# Tuning a minibinder against a bacterial MarR-family regulator

The binder in this study covers a largely helical surface on its target, a bacterial DNA-binding transcriptional regulator of the MarR family. Two stretches that lie far apart in the target's sequence meet here, forming a nonpolar patch bordered by charged and polar side chains.

Target sequence: MELKNTLGYLLAQTARNIHVRMNDFFSGYGLTLEQWTALKLIKENSPLCQKELARLNHKSPNTIKALVDRLQSKGLIHREEDPSDRRNLILSLTSEGETLVARISPMEDKANALLESPLTKEERVLMKKLLKKMNS

Starting binder, 90 residues: SREEELEELRRVREILLRAVLREPGDDEDRLVEEILRYAKSKDLAIWALGAVDKVVRLGASLKEGESPEEVDRALREYVDRRIEEYARNQ

Predicted complex (target, then binder):
Amino acid sequence: MELKNTLGYLLAQTARNIHVRMNDFFSGYGLTLEQWTALKLIKENSPLCQKELARLNHKSPNTIKALVDRLQSKGLIHREEDPSDRRNLILSLTSEGETLVARISPMEDKANALLESPLTKEERVLMKKLLKKMNS
Amino acid sequence: SREEELEELRRVREILLRAVLREPGDDEDRLVEEILRYAKSKDLAIWALGAVDKVVRLGASLKEGESPEEVDRALREYVDRRIEEYARNQ
Repeated sequence: MELKNTLGYLLAQTARNIHVRMNDFFSGYGLTLEQWTALKLIKENSPLCQKELARLNHKSPNTIKALVDRLQSKGLIHREEDPSDRRNLILSLTSEGETLVARISPMEDKANALLESPLTKEERVLMKKLLKKMNS
Repeated sequence: SREEELEELRRVREILLRAVLREPGDDEDRLVEEILRYAKSKDLAIWALGAVDKVVRLGASLKEGESPEEVDRALREYVDRRIEEYARNQ
């Protein structure tokens, strides 16, 4: 079978193409896709420590520290020491971060609809099911 | 084609730049509808959707007393910088 017809190649190419398009989208908000992903994970999993954010992102501690520092410098997140463990930093969105996430989310939905538009609703449902099956 | 893509980019540029000239009360939804109508390329449409929030907020600053000339300059600077970045990455 030609490499370009293997499932692994097709999935990897599709993921790279989506990544490029969504970075183009988020650049309009002064964000990268990684920064957006971190903001969403913090919002959805609060209270969230920096160590757990690294785990959820599959990133090294140094990589996550740089990301968190950048988001804090943008005024989008807060860091607080955990009273029970001073090495543990608890992350949350600022009011500016909450507002930004709320403004981006409806537009992200439109961008995702464009990405998915070549597929029927039935094909999207099946693809998500099959991808979850492959990851189990 | 490249020529069709460049024409679409020019049209989307003009849509974004006209935000400052639109009637008070023009909103995000109308700008989105125009982008989707004229940007047939999925990549261009997704890129342009990323610009909508900033363009709408710049247009809204006129109601808060910002100089029309300063707003127009900021809008052109933002849009043209993003277009250069988009074109470089193609």

Helix 3 of the binder supplies most of the interface, lying against target residues that include F25, M107, A111 and L114. Helix 2 adds cover around target M107 and L114, while helix 4 reaches target D24, S27 and G28. Every structure and binding effect described here is a computer prediction, not a measurement.

Each candidate is made from the best design so far, called the parent, and compared with it. Its mutations are carried forward only if it ranks higher.

## 1. D43A

Binder D43, on helix 3, rests against target R21 and forms a salt bridge with it. Shortening it to alanine is predicted to improve binding, and this candidate becomes the parent.

A43 still touches R21, although the charge pair is gone. A salt bridge does not always repay the cost of stripping water from its charges, which may be why a small nonpolar group does better here.

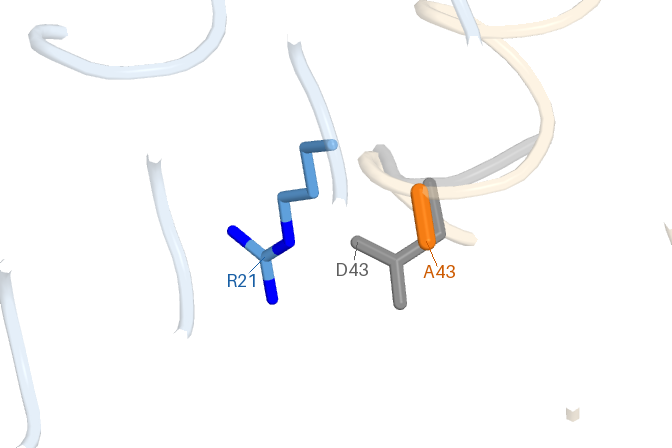
D43A beside target R21, with the old side chain in gray, the new one in orange and the target residue in blue. Each close-up shows one of several predicted models, with close polar atoms joined by dashes; a bond that most other predictions lack is treated as absent in the text.

## 2. K42R/R82H

In the parent, K42 on helix 3 only grazes target L114, L115, S117 and P118. Binder R82, on helix 4, hydrogen-bonds to target S27 and the backbone of D24, and lies against G28. With both positions mutated, the candidate ranks lower.

R42 gains hydrogen bonds to the target backbone at L114 and L115 and meets P118. H82, however, has no lasting contact, and binder Y78 loses its bond to the backbone of target G28. The losses on helix 4 probably outweigh the gains.

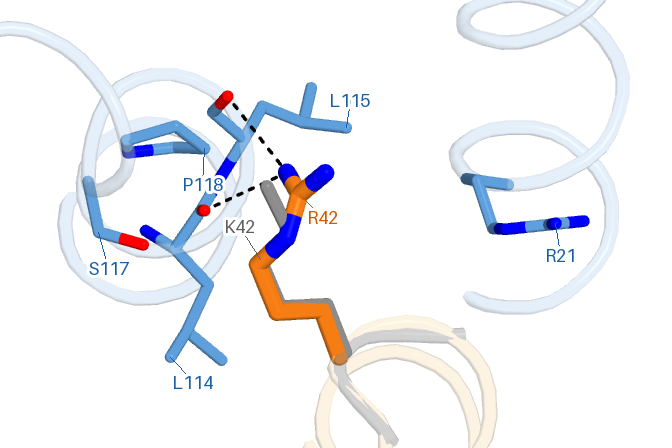
K42R with target R21, L114, L115, S117 and P118.

## 3. W47F/R82H

Binder W47, on helix 3, leans on target D24, whose backbone also accepts a hydrogen bond from binder R82. Placing smaller rings at both positions is expected to hurt.

F47 merely brushes D24, and H82 skims target D24, S27 and G28. Binder Y86 now contacts D24, apparently without making up the difference. Either mutation could contribute to the decline.

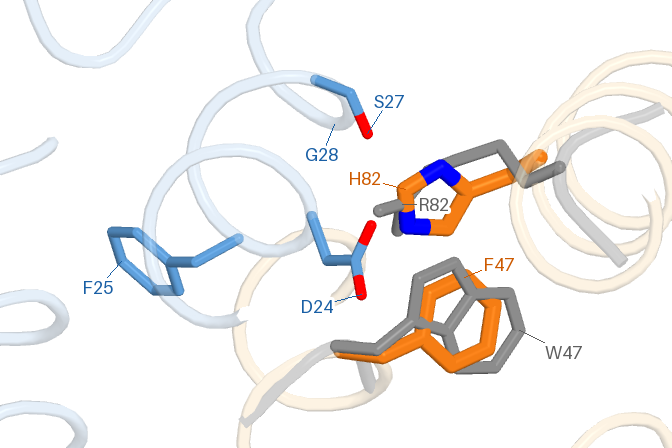
W47F and R82H with target D24, F25, S27 and G28.

## 4. S61R

Binder S61 sits on helix 3 and has no consistent contact with the target. Arginine leaves computed binding essentially unchanged, so serine stays. The longer side chain finds no partner either, which suggests that this position lies outside the interface.

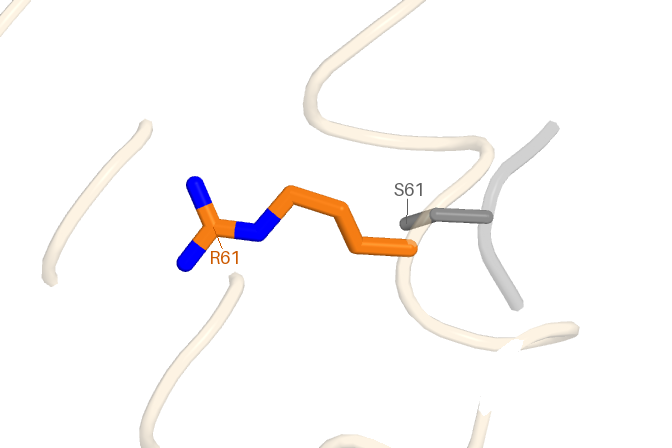
S61R, with no target residue near enough to be shown.

## 5. W47R

This mutation exchanges the binder's indole ring, which covers target D24, for a flexible, positively charged side chain. The candidate ranks far lower.

No reliable bound arrangement emerges, so new contacts cannot be assigned. Arginine beside aspartate looks attractive on paper, but the broad, rigid face of tryptophan seems to matter more than a possible charge pair.

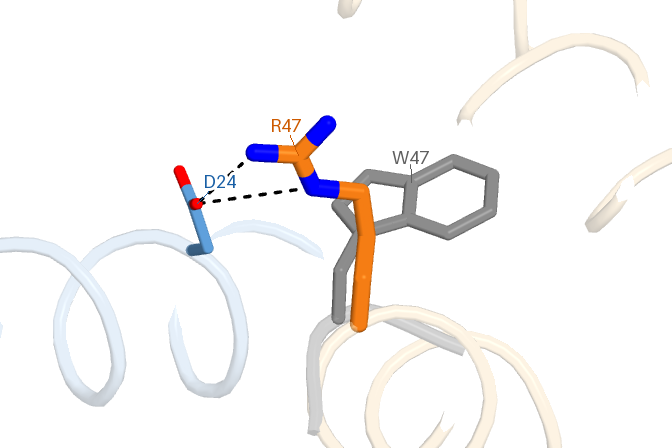
W47R beside target D24.

## 6. Y78H/R82N

Both mutations fall on binder helix 4, where Y78 hydrogen-bonds to the backbone of target G28 and R82 engages target D24, S27 and G28. Computed binding goes down.

Neither replacement holds on to the target. Binder I46 and K54 pick up contacts with target F25 and G28, respectively, while binder E28 and V52 leave target M107. The shorter side chains may let the binder shift, though their separate effects are unknown.

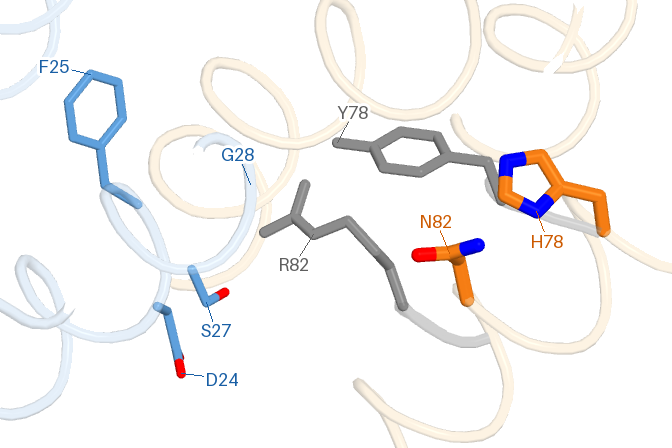
Y78H and R82N with target D24, F25, S27 and G28.

## 7. K42R

Here the only mutation is at binder K42, which loosely borders target L114, L115, S117 and P118. The candidate ranks about level with the parent and is not kept.

R42 again bonds to the backbone of target L114 and L115 and rests on P118, so added contacts need not raise a ranking. The comparison also points to R82H as the source of the loss in candidate 2.

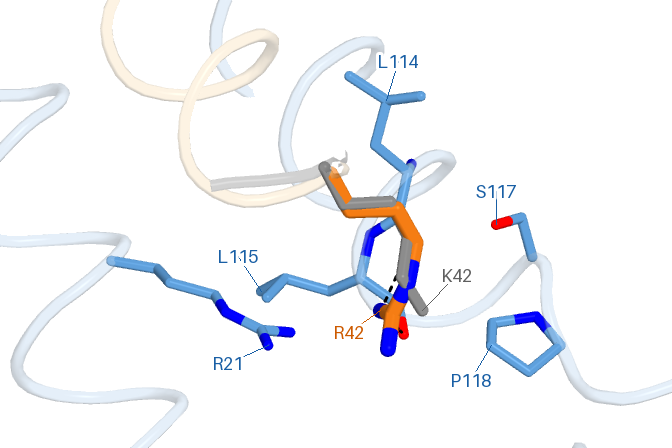
K42R near target R21, L114, L115, S117 and P118.

## 8. G50S/D53W

On helix 3, binder G50 lightly touches target F25, G28 and Y29. Binder D53 lies against target Y29 and forms a salt bridge with R103. Enlarging both residues is predicted to impair binding severely.

S50 presses on all of glycine's former neighbors and bonds to the backbone of F25. W53 contacts Y29 and R103 but cannot form the salt bridge. Binder E28 pairs with R103 instead, and both it and binder V52 lose target M107. The extra bulk plausibly disturbs the seating of helix 3, but neither mutation can be singled out.

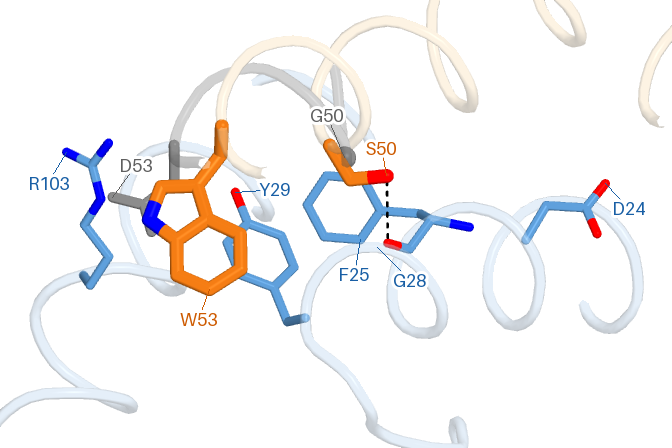
G50S and D53W with target D24, F25, G28, Y29 and R103.

## 9. E28K

Binder E28, on helix 2, lies against target M107. Reversing its charge makes little difference to predicted binding, and the parent is retained.

K28 keeps the M107 contact, which probably depends on the carbon stem that both side chains share. Elsewhere, binder D53 trades its salt bridge with target R103 for simple packing and a hydrogen bond to target Y29, while binder Y78 and R82 lose their bonds to the target backbone. These shifts do not readily explain the unchanged ranking.

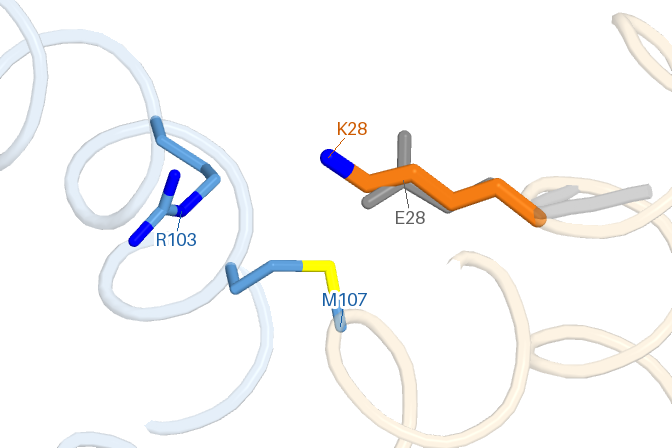
E28K with target R103 and M107.

## 10. W47K

Lysine now replaces the binder tryptophan that rests on target D24. Computed binding drops sharply.

As with arginine, the complex cannot be modelled with confidence. The agreement strengthens the inference that a flexible cation cannot stand in for the large ring.

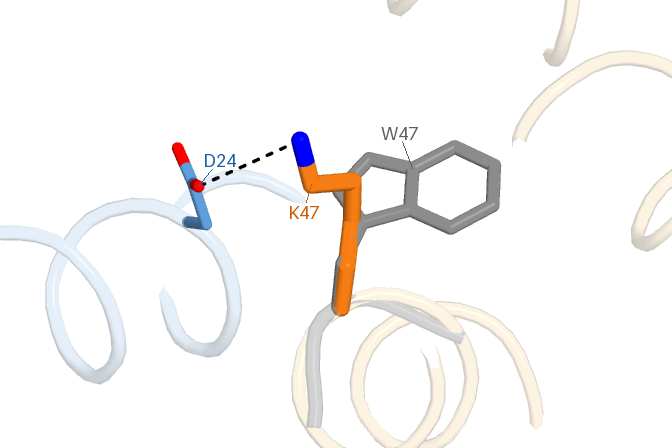
W47K beside target D24.

## 11. K42M/Y78I

Binder K42 makes glancing contact around target L114 and P118, and binder Y78 bonds to the backbone of target G28. Making both residues nonpolar in this way is expected to hurt greatly.

M42 settles against target L114, L115 and P118, and binder R57 meets target R103, but I78 has no stable contact. Binder R82 loses its bond to target D24, and binder E28 and V52 leave target M107. Removing the ring at position 78 may loosen helix 4, although methionine could share the responsibility.

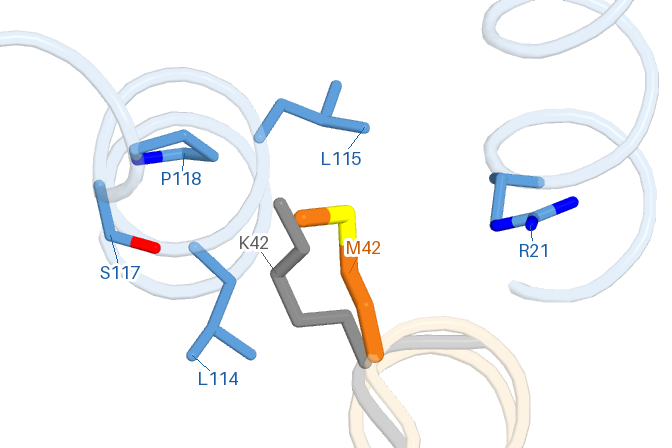
K42M with target R21, L114, L115, S117 and P118.

## 12. K54E

Binder K54, on helix 3, has no persistent partner on the target. With glutamate in its place, the candidate ranks lower.

E54 touches target G28, while binder Y78 loses its hydrogen bond to that residue and binder E28 and V52 lose target M107. The new contact appears to come at the expense of established ones.

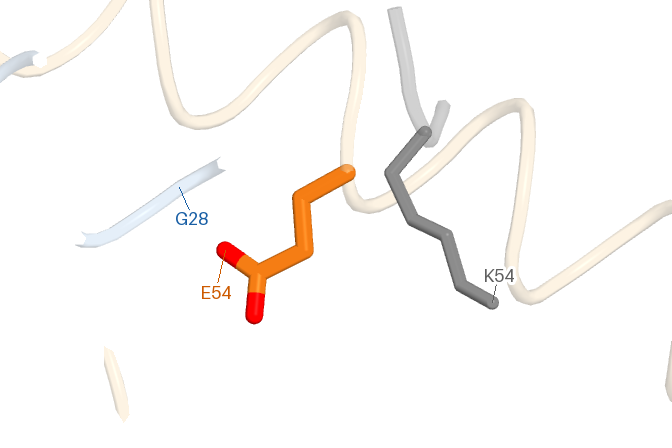
K54E beside target G28.

## 13. L49I/R82T

Binder L49, on helix 3, nestles among target F25, M107, K110 and A111, while binder R82 ties helix 4 to target D24, S27 and G28. Together, these mutations are predicted to impair binding strongly.

The binder's placement becomes too uncertain to describe. Isoleucine branches closer to the backbone than leucine and may fit the patch poorly, and threonine lacks arginine's reach. Either or both could be responsible.

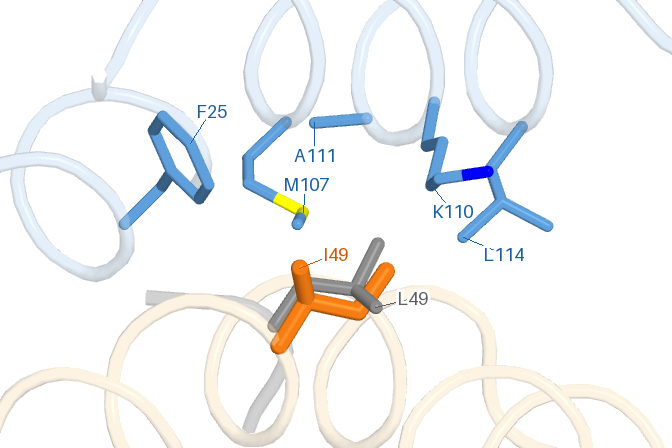
L49I with target F25, M107, K110, A111 and L114.

## 14. K42R/Y78F

This candidate mutates binder K42, which skims target L114, L115, S117 and P118, and removes the hydroxyl from binder Y78, which bonds to the backbone of target G28. Computed binding goes up, and both mutations join D43A in the new parent.

R42 makes its familiar bonds to the backbone of L114 and L115 and contacts P118. F78 lies against G28, and binder N89 gains a hydrogen bond to target D24. Since K42R alone is neutral, Y78F appears to make the difference, at least when R42 is present. Glycine leaves its backbone exposed, and a nonpolar ring may suit that flat surface better than a hydroxyl does.

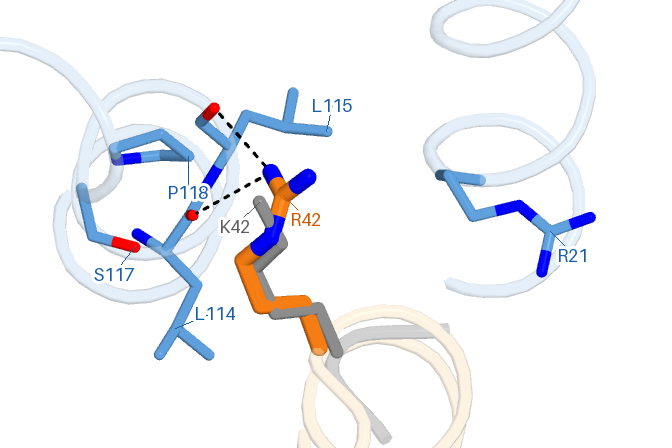
K42R alongside target R21, L114, L115, S117 and P118.

## 15. E5M/R82H

Binder E5, on helix 1, makes no regular contact with the target, whereas binder R82 still engages target D24, S27 and G28. The double mutant ranks far below the new parent.

M5 stays out of the interface, and H82 only rests against S27. Binder F78 loses target G28 and binder N89 loses its bond to target D24, although binder Y86 gains contact with D24. The grip of helix 4 seems to have weakened.

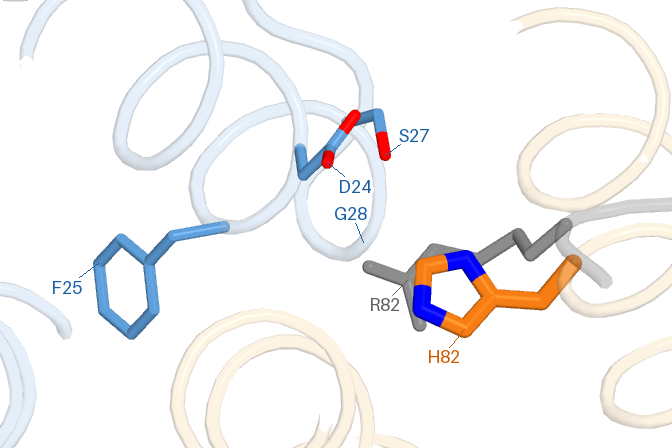
R82H with target D24, F25, S27 and G28.

## 16. R82H

Binder R82, with its hydrogen bonds to target D24 and S27, is now mutated alone. Histidine is expected to hurt binding.

H82 touches S27 but makes neither bond, probably because it is too short. The decline is milder than in candidate 15, implying an added cost from E5M that no direct target contact explains.

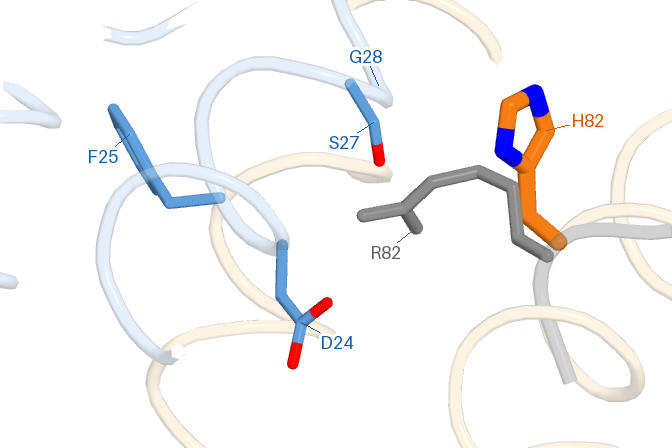
R82H near target D24, F25, S27 and G28.

## 17. E28S/R82H

Binder E28 contacts target M107, and binder R82 spans target D24, S27 and G28. When both are shortened, computed binding falls.

S28 no longer reaches M107. H82 rests on S27 and bonds to its backbone, and binder L49 gains contact with target A111. Because R82H alone also ranks lower, the effect of E28S remains unclear.

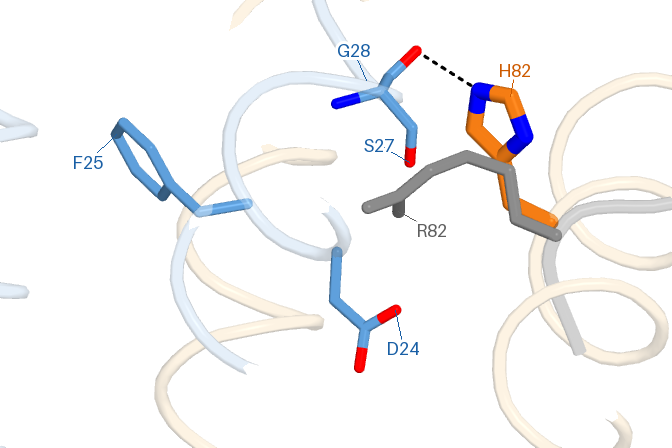
R82H alongside target D24, F25, S27 and G28.

## 18. W47F

Phenylalanine replaces binder W47, which lies over target D24, with no accompanying mutation. The candidate ranks lower.

F47 hardly reaches D24, and binder F78 loses its contact with target G28. The penalty is smaller than those of arginine and lysine in the earlier parent, suggesting that an aromatic ring does part of the job and that its size also matters.

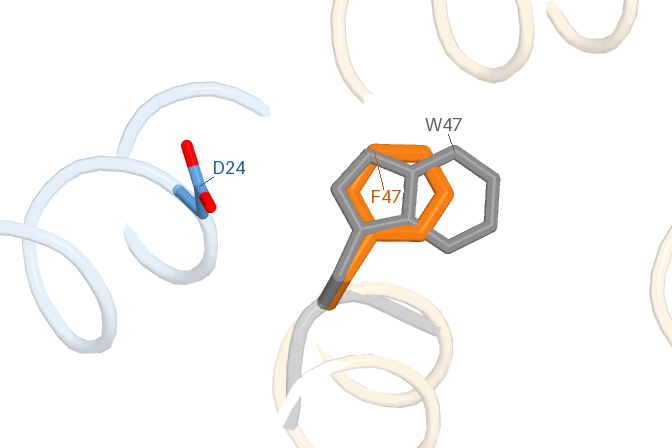
W47F beside target D24.

## 19. V55A/L62I

Binder V55 and L62 both belong to helix 3, and neither maintains contact with the target. Mutating the pair is predicted to impair binding.

The replacements also stay clear of the target, and binder L49 gains contact with target A111, so the interface does not account for the loss. Altered packing within the binder is one possibility.

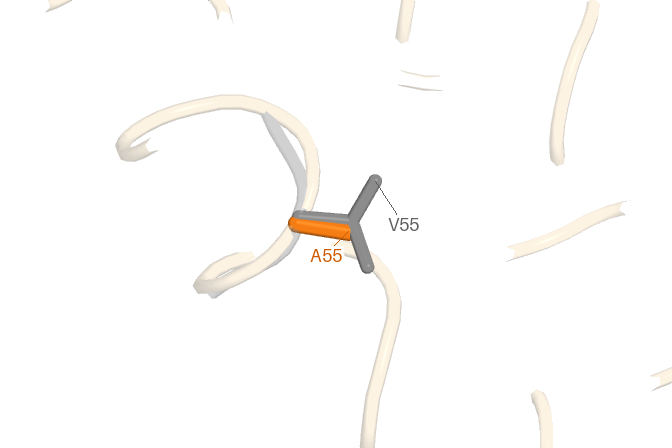
V55A, with no target residue near enough to be shown.

## The resulting design

The best design is candidate 14, which carries K42R/D43A/Y78F. It ranks far higher than the starting binder, and its interface is predicted with confidence.

Final sequence: SREEELEELRRVREILLRAVLREPGDDEDRLVEEILRYAKSRALAIWALGAVDKVVRLGASLKEGESPEEVDRALREFVDRRIEEYARNQ

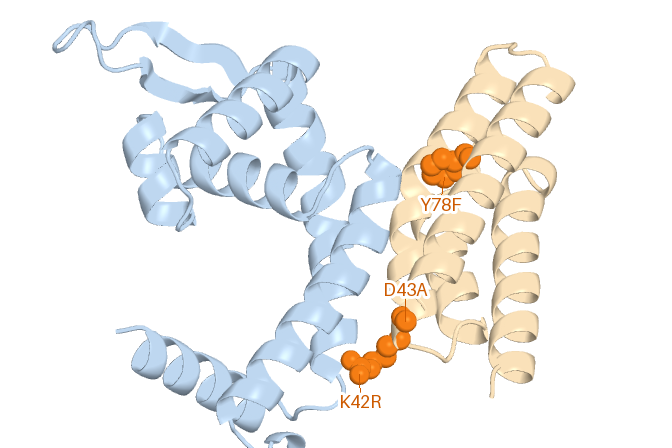
The final complex, with the target in pale blue, the binder in pale orange and the side chains that differ from the start as orange spheres.

## What this target wants from a binder

The predictions favor a nonpolar center. Binder I46, L49 and V52, supported by V32 and L36, cover the target patch around F25, M107 and L114. Their role is read mainly from the modelled structure, since none is mutated alone. Nearby, the binder does better with G50 and the salt-bridging D53 than with the bulkier serine and tryptophan pair.

The clearest preferences lie along target D24 to G28. Binder position 47 favors the large ring of tryptophan, position 82 the reach and hydrogen bonding of arginine, and position 78 phenylalanine, as tested alongside R42. That arginine bonds to the target backbone but brings no predicted gain by itself. Opposite target R21, binder position 43 favors alanine over aspartate.

The predictions argue against flexible cations at binder position 47, shorter side chains at 82 and glutamate at 54. They also suggest caution with nonpolar binder residues outside the interface, such as V55 and L62, and with new contacts that come at the cost of those at target G28 and M107.